The target is a chalcone isomerase domain-containing protein from Tepidiphilus, possibly a single domain of it. Its site combines a strand and loop bearing arginines and hydrophobic side chains with neighbouring helices and loops.

Target sequence: MNTLRRWMLILCGLSCFGSLAWGGEGQGEFAPTLEREGQVLVRNGSGVRTRLVFDVYAIALYLPQRAETAEAALSSPPPRVIAIRLLRRLDGRTFVEALWEGLEKNHAPDALAPFRDPLARLRAAMAAAGEMKAGTAVEITENLHGETSILVDGQALMEPVREPGFFPVLLAIWLGPSPAQESLKGALVGR

The starting binder, a 65-residue miniprotein with three helices: MSEAEETYKEILEFFRRKMRGNRSREELEEDFRRTYERSRRENPDFSEEDFEIMYRAYEELFGSL

Predicted starting complex, target first:
Amino acid sequence: MNTLRRWMLILCGLSCFGSLAWGGEGQGEFAPTLEREGQVLVRNGSGVRTRLVFDVYAIALYLPQRAETAEAALSSPPPRVIAIRLLRRLDGRTFVEALWEGLEKNHAPDALAPFRDPLARLRAAMAAAGEMKAGTAVEITENLHGETSILVDGQALMEPVREPGFFPVLLAIWLGPSPAQESLKGALVGR
Amino acid sequence: MSEAEETYKEILEFFRRKMRGNRSREELEEDFRRTYERSRRENPDFSEEDFEIMYRAYEELFGSL
Repeated sequence: MNTLRRWMLILCGLSCFGSLAWGGEGQGEFAPTLEREGQVLVRNGSGVRTRLVFDVYAIALYLPQRAETAEAALSSPPPRVIAIRLLRRLDGRTFVEALWEGLEKNHAPDALAPFRDPLARLRAAMAAAGEMKAGTAVEITENLHGETSILVDGQALMEPVREPGFFPVLLAIWLGPSPAQESLKGALVGR
Repeated sequence: MSEAEETYKEILEFFRRKMRGNRSREELEEDFRRTYERSRRENPDFSEEDFEIMYRAYEELFGSL
């Protein structure tokens, strides 16, 4: 990937290190741990979603304990976090179309039916968000009660989804049997 | 203008911006080829339209050998 302008020392010393070394700013750097609800989550894996010539976003998965397979990660207990940093601008409508394709490829319609309302809210919220800039941070968090929150640059995209099981429905986009990108599925479980 | 045409233009601008940097044309051409191979291998939904877009962009950027 493109590493044109980024140096560890320079970014660390000047910016208090807000930019990443992989091609520079924001790319691929995720803290090795996060704290949520009094628990330390470990970075289970991370990688970059690529499409055509573009690096689209960097993504990391945080879990309470290491999961070495997609199946283990999908059944891991909360809290869980998917952290995403956009590496290029994305239109919300284009992102929604990709998201929906991923959901449909990885779930039977009956598996999605219980989440019809929260999925409709997510679709509407992403479409209304419009264009998201490179550097935008998206965080999807499952709390200890199984509720899912989605933040964009620290602000709630929508009301939390209270129905348990929504988080793994979304996570299957990357870890399901028809993942968005095969190498990224491997990277999120440490391979 | 179609989504395909917009994507094609974005690929051109992405690489033209890189060409204004310090990397040689040969390095960028190899980068393009590796990116194409990775995209085909790793994206189950890689389509004939995706191929055509990338081929057009490759020819426009690197077409004389």

The binder initially gathers nonpolar side chains around the target's Leu52, Val53 and Phe54, and meets its Arg49 and Arg51 with polar ones. Every mutation is made in the binder, on the best design so far, called the current lead. All structures and outcomes are computed, with predicted complexes scored at their interface, and none is measured.

T35N, in the second helix, is superior by the score and becomes the current lead. Asparagine rests against the target's Val53 just as threonine does, so the local contact does not explain the gain. The binder shifts, however, and its Asp45 finds a salt bridge to target Lys105, which may help.

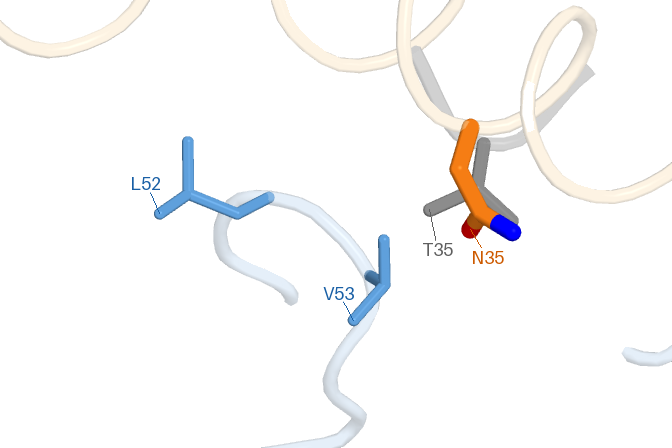
T35N near target Leu52 and Val53, with the old side chain gray, the new one orange and target residues blue. Each close-up shows one of several predicted models, with close polar atoms joined by dashes; the text follows the consensus of the predictions, so the two can differ.

With F14V and E42R together, computed binding drops sharply and the binder cannot be placed reliably. In the lead, Phe14 lies against target Val53 and Phe54, while Glu42 hydrogen-bonds to target Glu182 and Ser183. Shrinking the first or reversing the second's charge could be responsible, and neither is kept.

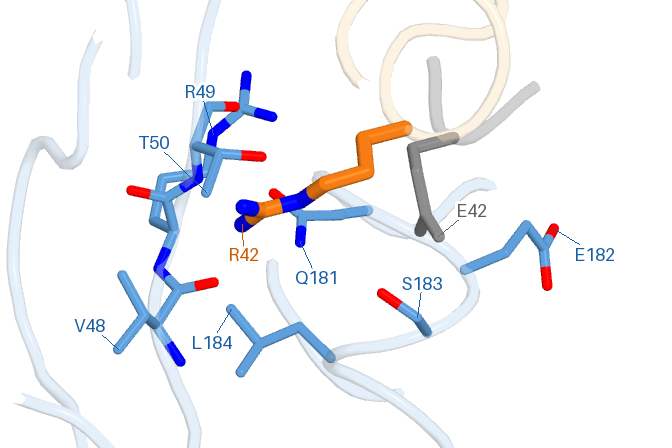
E42R laid onto the earlier pose, near target Arg49 and Gln181 to Ser183.

D45E, in the loop between the second and third helices, leaves the score essentially unchanged and is not adopted. The longer acid gives up the salt bridge to target Lys105 and remains near the like charge of target Glu101.

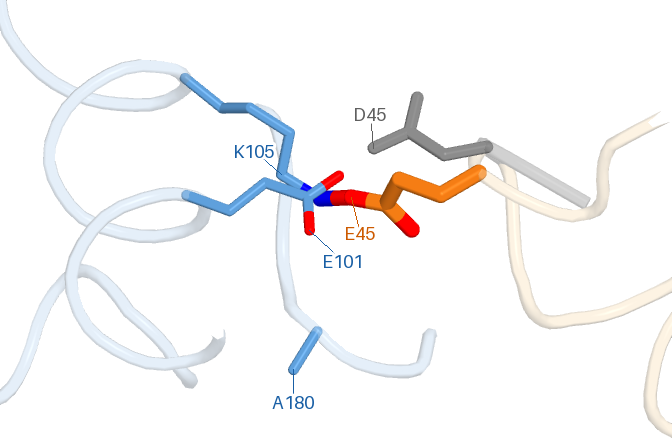
D45E near target Glu101 and Lys105, with the old binder laid onto the new pose.

The mutant carrying E10Y and F14I in the first helix is far inferior by the score, with no dependable binding arrangement. Tyrosine cannot reproduce Glu10's salt bridge to target Arg89, and isoleucine removes the ring beside target Val53 and Phe54. Their effects cannot be separated.

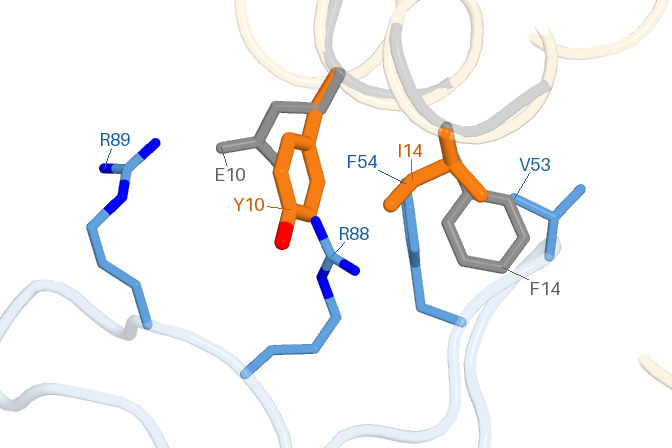
E10Y and F14I laid onto the earlier pose, near target Val53, Phe54, Arg88 and Arg89.

P44N strengthens the modelled interaction and is carried forward. The loop's proline only grazes target Glu182, whereas asparagine hydrogen-bonds to the target backbone at Ser178 and Pro179, and its own backbone bonds to Ala180 and Lys105. Proline lacks a backbone NH, so replacing it plausibly frees the loop to pair with the target. Binder Asp45 also trades Lys105 for target Arg49 and Arg51, and binder Arg38 bonds to target Thr50.

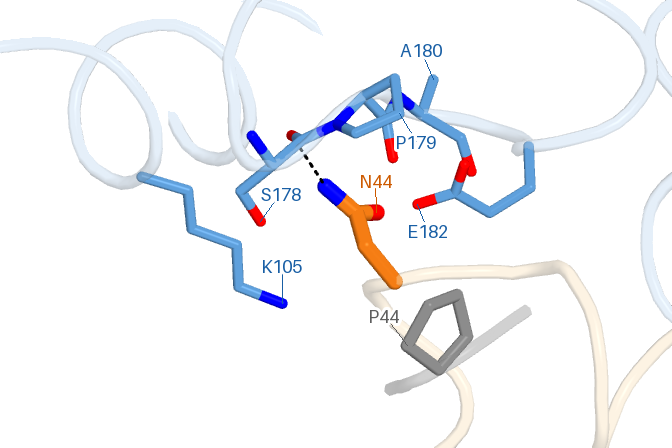
P44N beside target Lys105, Ser178 to Ala180 and Glu182.

Next door, N43D raises computed binding and joins the lead. A neutral hydrogen bond to target Arg49 gives way to salt bridges with both Arg49 and Arg51. Adding negative charge with almost no change in size probably suits this basic patch. As the binder resettles, its Asp45 exchanges Arg51 for Lys105, and its Glu10 loses target Arg88.

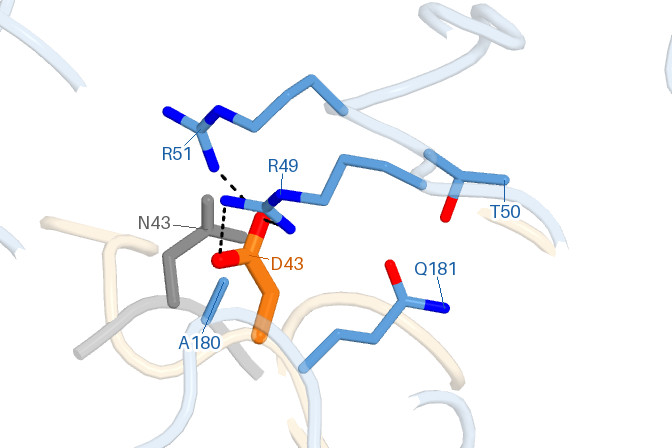
N43D beside target Arg49, Thr50 and Arg51.

The modelled interaction gets much weaker with N44Y. Tyrosine lies against target Glu101, Gly102, Lys105 and Ala180 and bonds to the backbone of Ala98, but asparagine's hydrogen bonds are gone. So is binder Glu42's backbone bond to target Glu182. The bulky ring seems to buy surface contact at the cost of close backbone pairing, and Asn44 stays.

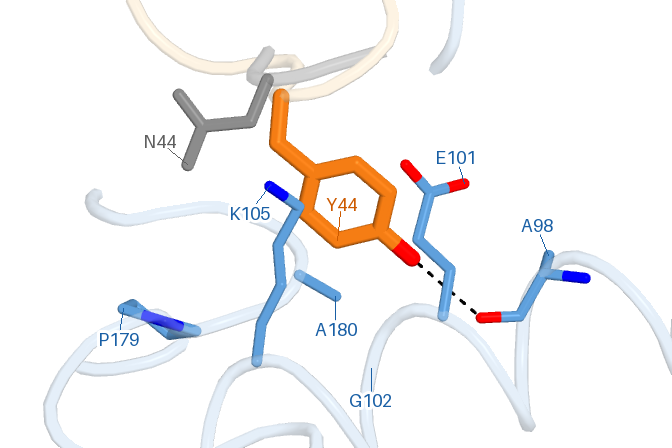
N44Y among target Ala98, Glu101, Lys105 and Ala180, with the old binder laid onto the new pose.

D50K, in the third helix, sends computed binding steeply down. Lysine still touches target Leu52, but puts a positive charge beside target Arg51 where aspartate makes a salt bridge. Repulsion likely contributes to the shift that follows, in which binder Asp43 loses Arg51 and binder Ile11 and Phe15 leave target Val53.

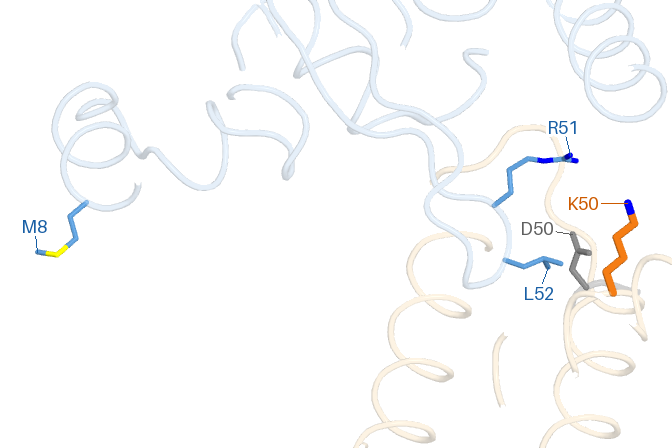
D50K beside target Arg51 and Leu52.

D50E is also far inferior by the score. Glutamate keeps both the Arg51 salt bridge and the Leu52 contact, yet the binder moves, and its Glu42 and Asn44 lose their backbone hydrogen bonds to the target. Both substitutes are longer than aspartate, which suggests that reach matters here as well as charge. The lead retains Asp50.

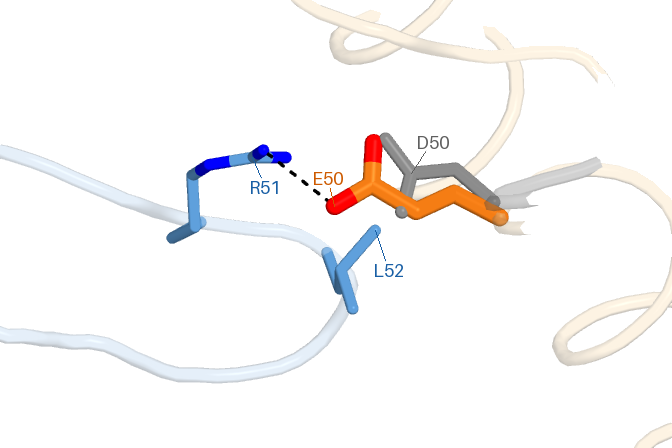
D50E near target Arg51 and Leu52, with the old binder laid onto the new pose.

D45K greatly weakens the modelled interaction, leaving the binder's position uncertain. The lead's Asp45 pairs with target Arg49 and Lys105. Lysine might suit the nearby target Glu101, but facing those basic residues with another positive charge probably costs more.

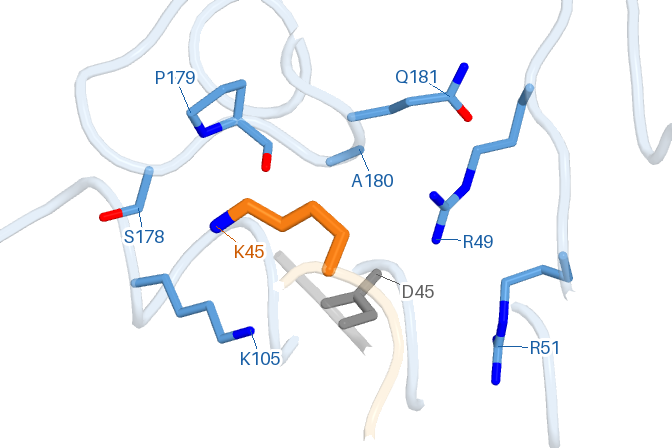
D45K near target Arg49, Arg51 and Lys105.

Combining R38L and S39M in the second helix lowers computed binding drastically, and no convincing complex emerges. In the lead, Arg38 only brushes target Thr50 and Gln181, and Ser39 only brushes target Leu52. Such light contacts do not explain the loss, and neither mutation can be singled out.

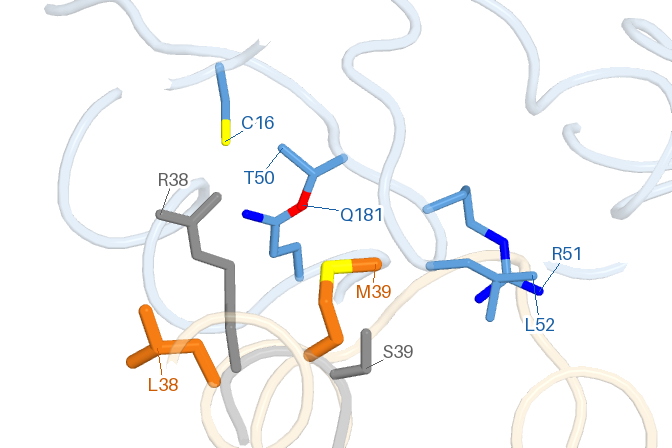
R38L and S39M laid onto the earlier pose, near target Thr50, Leu52 and Gln181.

F14A with D45E is superior by the score, and both enter the lead. Alanine gives up the ring's contacts with target Leu14 and Val53 and hardly reaches Phe54. Glu45 bridges target Arg49 and Arg51 instead of Arg49 and Lys105, and lies along Ala98 and Glu101, while binder Glu10 regains target Arg88. D45E alone is neutral in an earlier lead, but the loop has since changed, so neither mutation can claim the gain. Phe14 does appear dispensable in this setting.

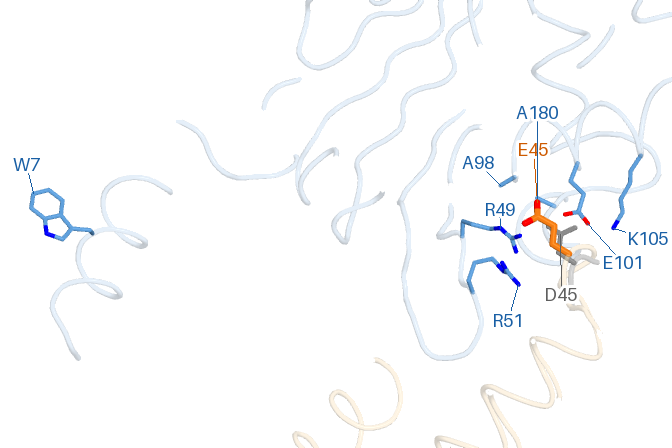
D45E among target Arg49, Arg51, Ala98, Glu101 and Lys105.

Under N22G, computed binding falls a long way and the predicted placement becomes unreliable. Asn22, in the loop after the first helix, has no lasting target contact, so the interface offers no explanation. Glycine's flexibility may unsettle the binder's own fold.

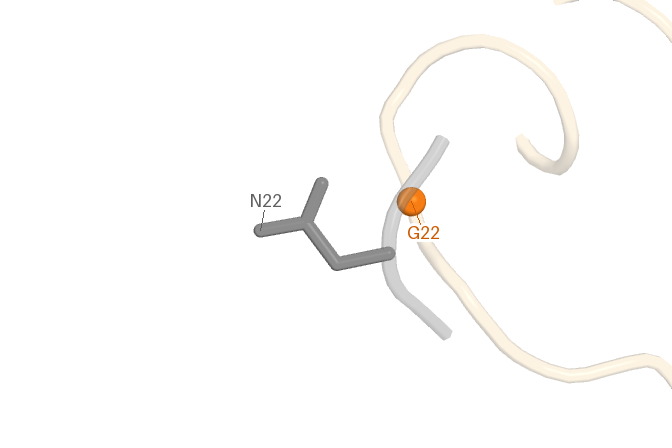
N22G laid onto the earlier pose, with no target residue close enough to draw.

F32V, in the second helix, proves far inferior by the score and yields no trustworthy pose. The lead's Phe32 touches target Val53. Valine is shorter and less favorable in helices, so it may both miss that contact and loosen the binder's core.

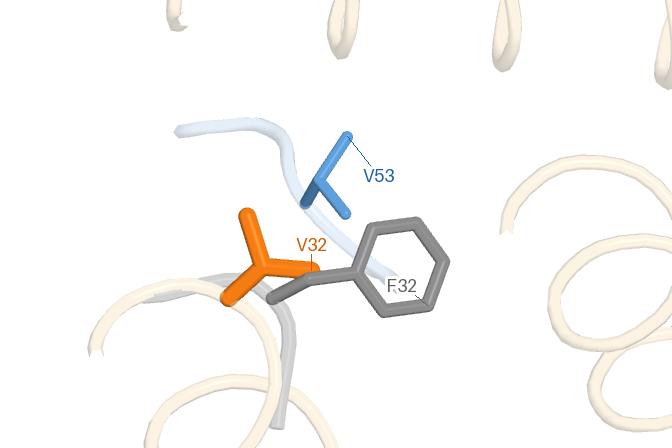
F32V laid onto the earlier pose, near target Val53.

E59R and L65Q together leave computed binding about level, so the lead stands. These positions, in the third helix and at the chain's end, make no persistent target contact before or after.

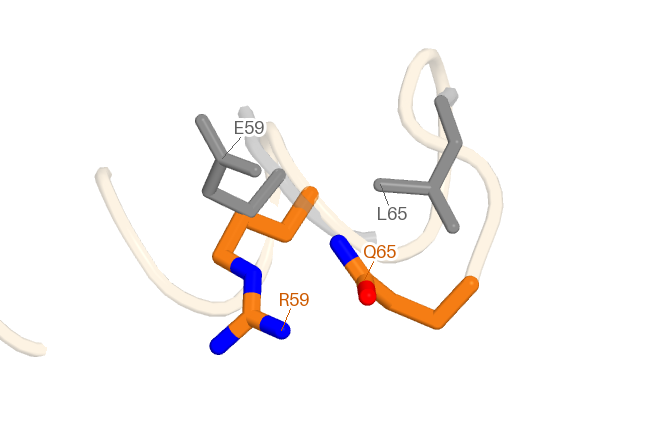
E59R and L65Q, with no target residue near enough to show.

The modelled interaction likewise holds steady with S24T and E26A, which are not taken up. Both sit around the start of the second helix, and neither old nor new side chains engage the target consistently.

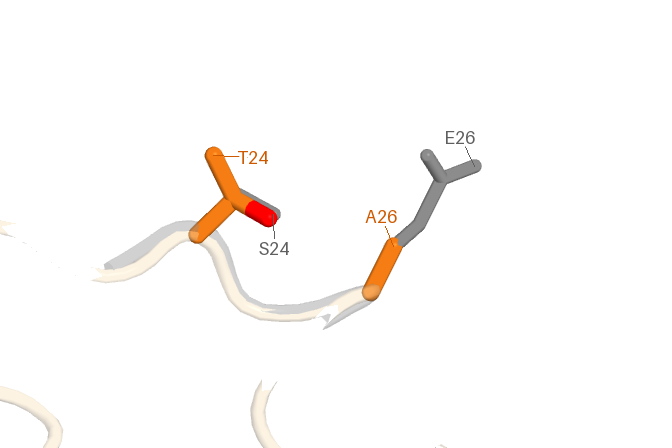
S24T and E26A, with the old binder laid onto the new pose and no target residue within drawing range.

E42I, at the end of the second helix, makes the modelled interaction much weaker. Glutamate lies along target Gln181 to Ser183, pairing backbones with Glu182 and hydrogen-bonding to Ser183. Isoleucine, with no polar side-chain atoms, keeps only the Gln181 contact. The binder shifts, and the links from its Arg38, Asn44 and Glu45 to target Thr50, Lys105 and Arg51, respectively, break. Glu42 therefore seems to help position the whole loop, and it stays.

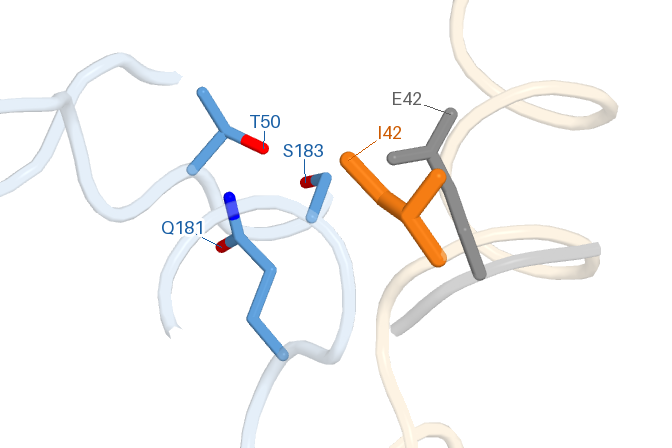
E42I near target Thr50, Gln181 and Ser183, with the old binder laid onto the new pose.

The best design overall carries F14A, T35N, N43D, P44N and D45E. It is far superior to the start by the score, and its interface is predicted with confidence.

Final sequence: MSEAEETYKEILEAFRRKMRGNRSREELEEDFRRNYERSRREDNEFSEEDFEIMYRAYEELFGSL

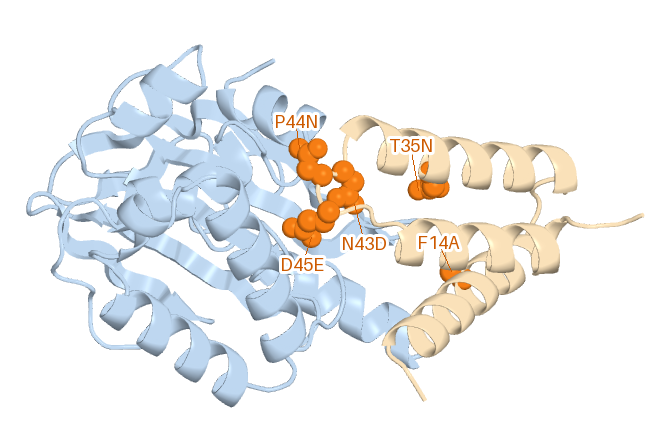
The final complex, with the target pale blue, the binder pale orange and side chains that differ from the start as orange spheres.

For this target, the predictions favor acids facing its arginines: binder Asp43 and Glu45 at Arg49 and Arg51, a short Asp50 at Arg51, and Glu10 at Arg88 and Arg89, although Glu10 is never changed alone. They also favor close hydrogen bonding along the target's Pro179 to Ser183, supplied by glutamate at binder position 42 and a compact, polar asparagine at 44.

Nonpolar contacts complete the modelled interface. Binder Ile11, Phe15 and Phe32, joined by the polar Asn35, surround target Val53, while binder Phe46 and Met54 cover target Leu52. Position 14 can be as small as alanine, at least alongside Glu45.

The predictions argue against lysine at binder positions 45 or 50, a longer acid at 50, proline or tyrosine at 44, isoleucine at 42, valine at 32, and leucine and methionine together at 38 and 39. Positions away from the interface often tolerate change, but glycine at 22 shows that they too need care.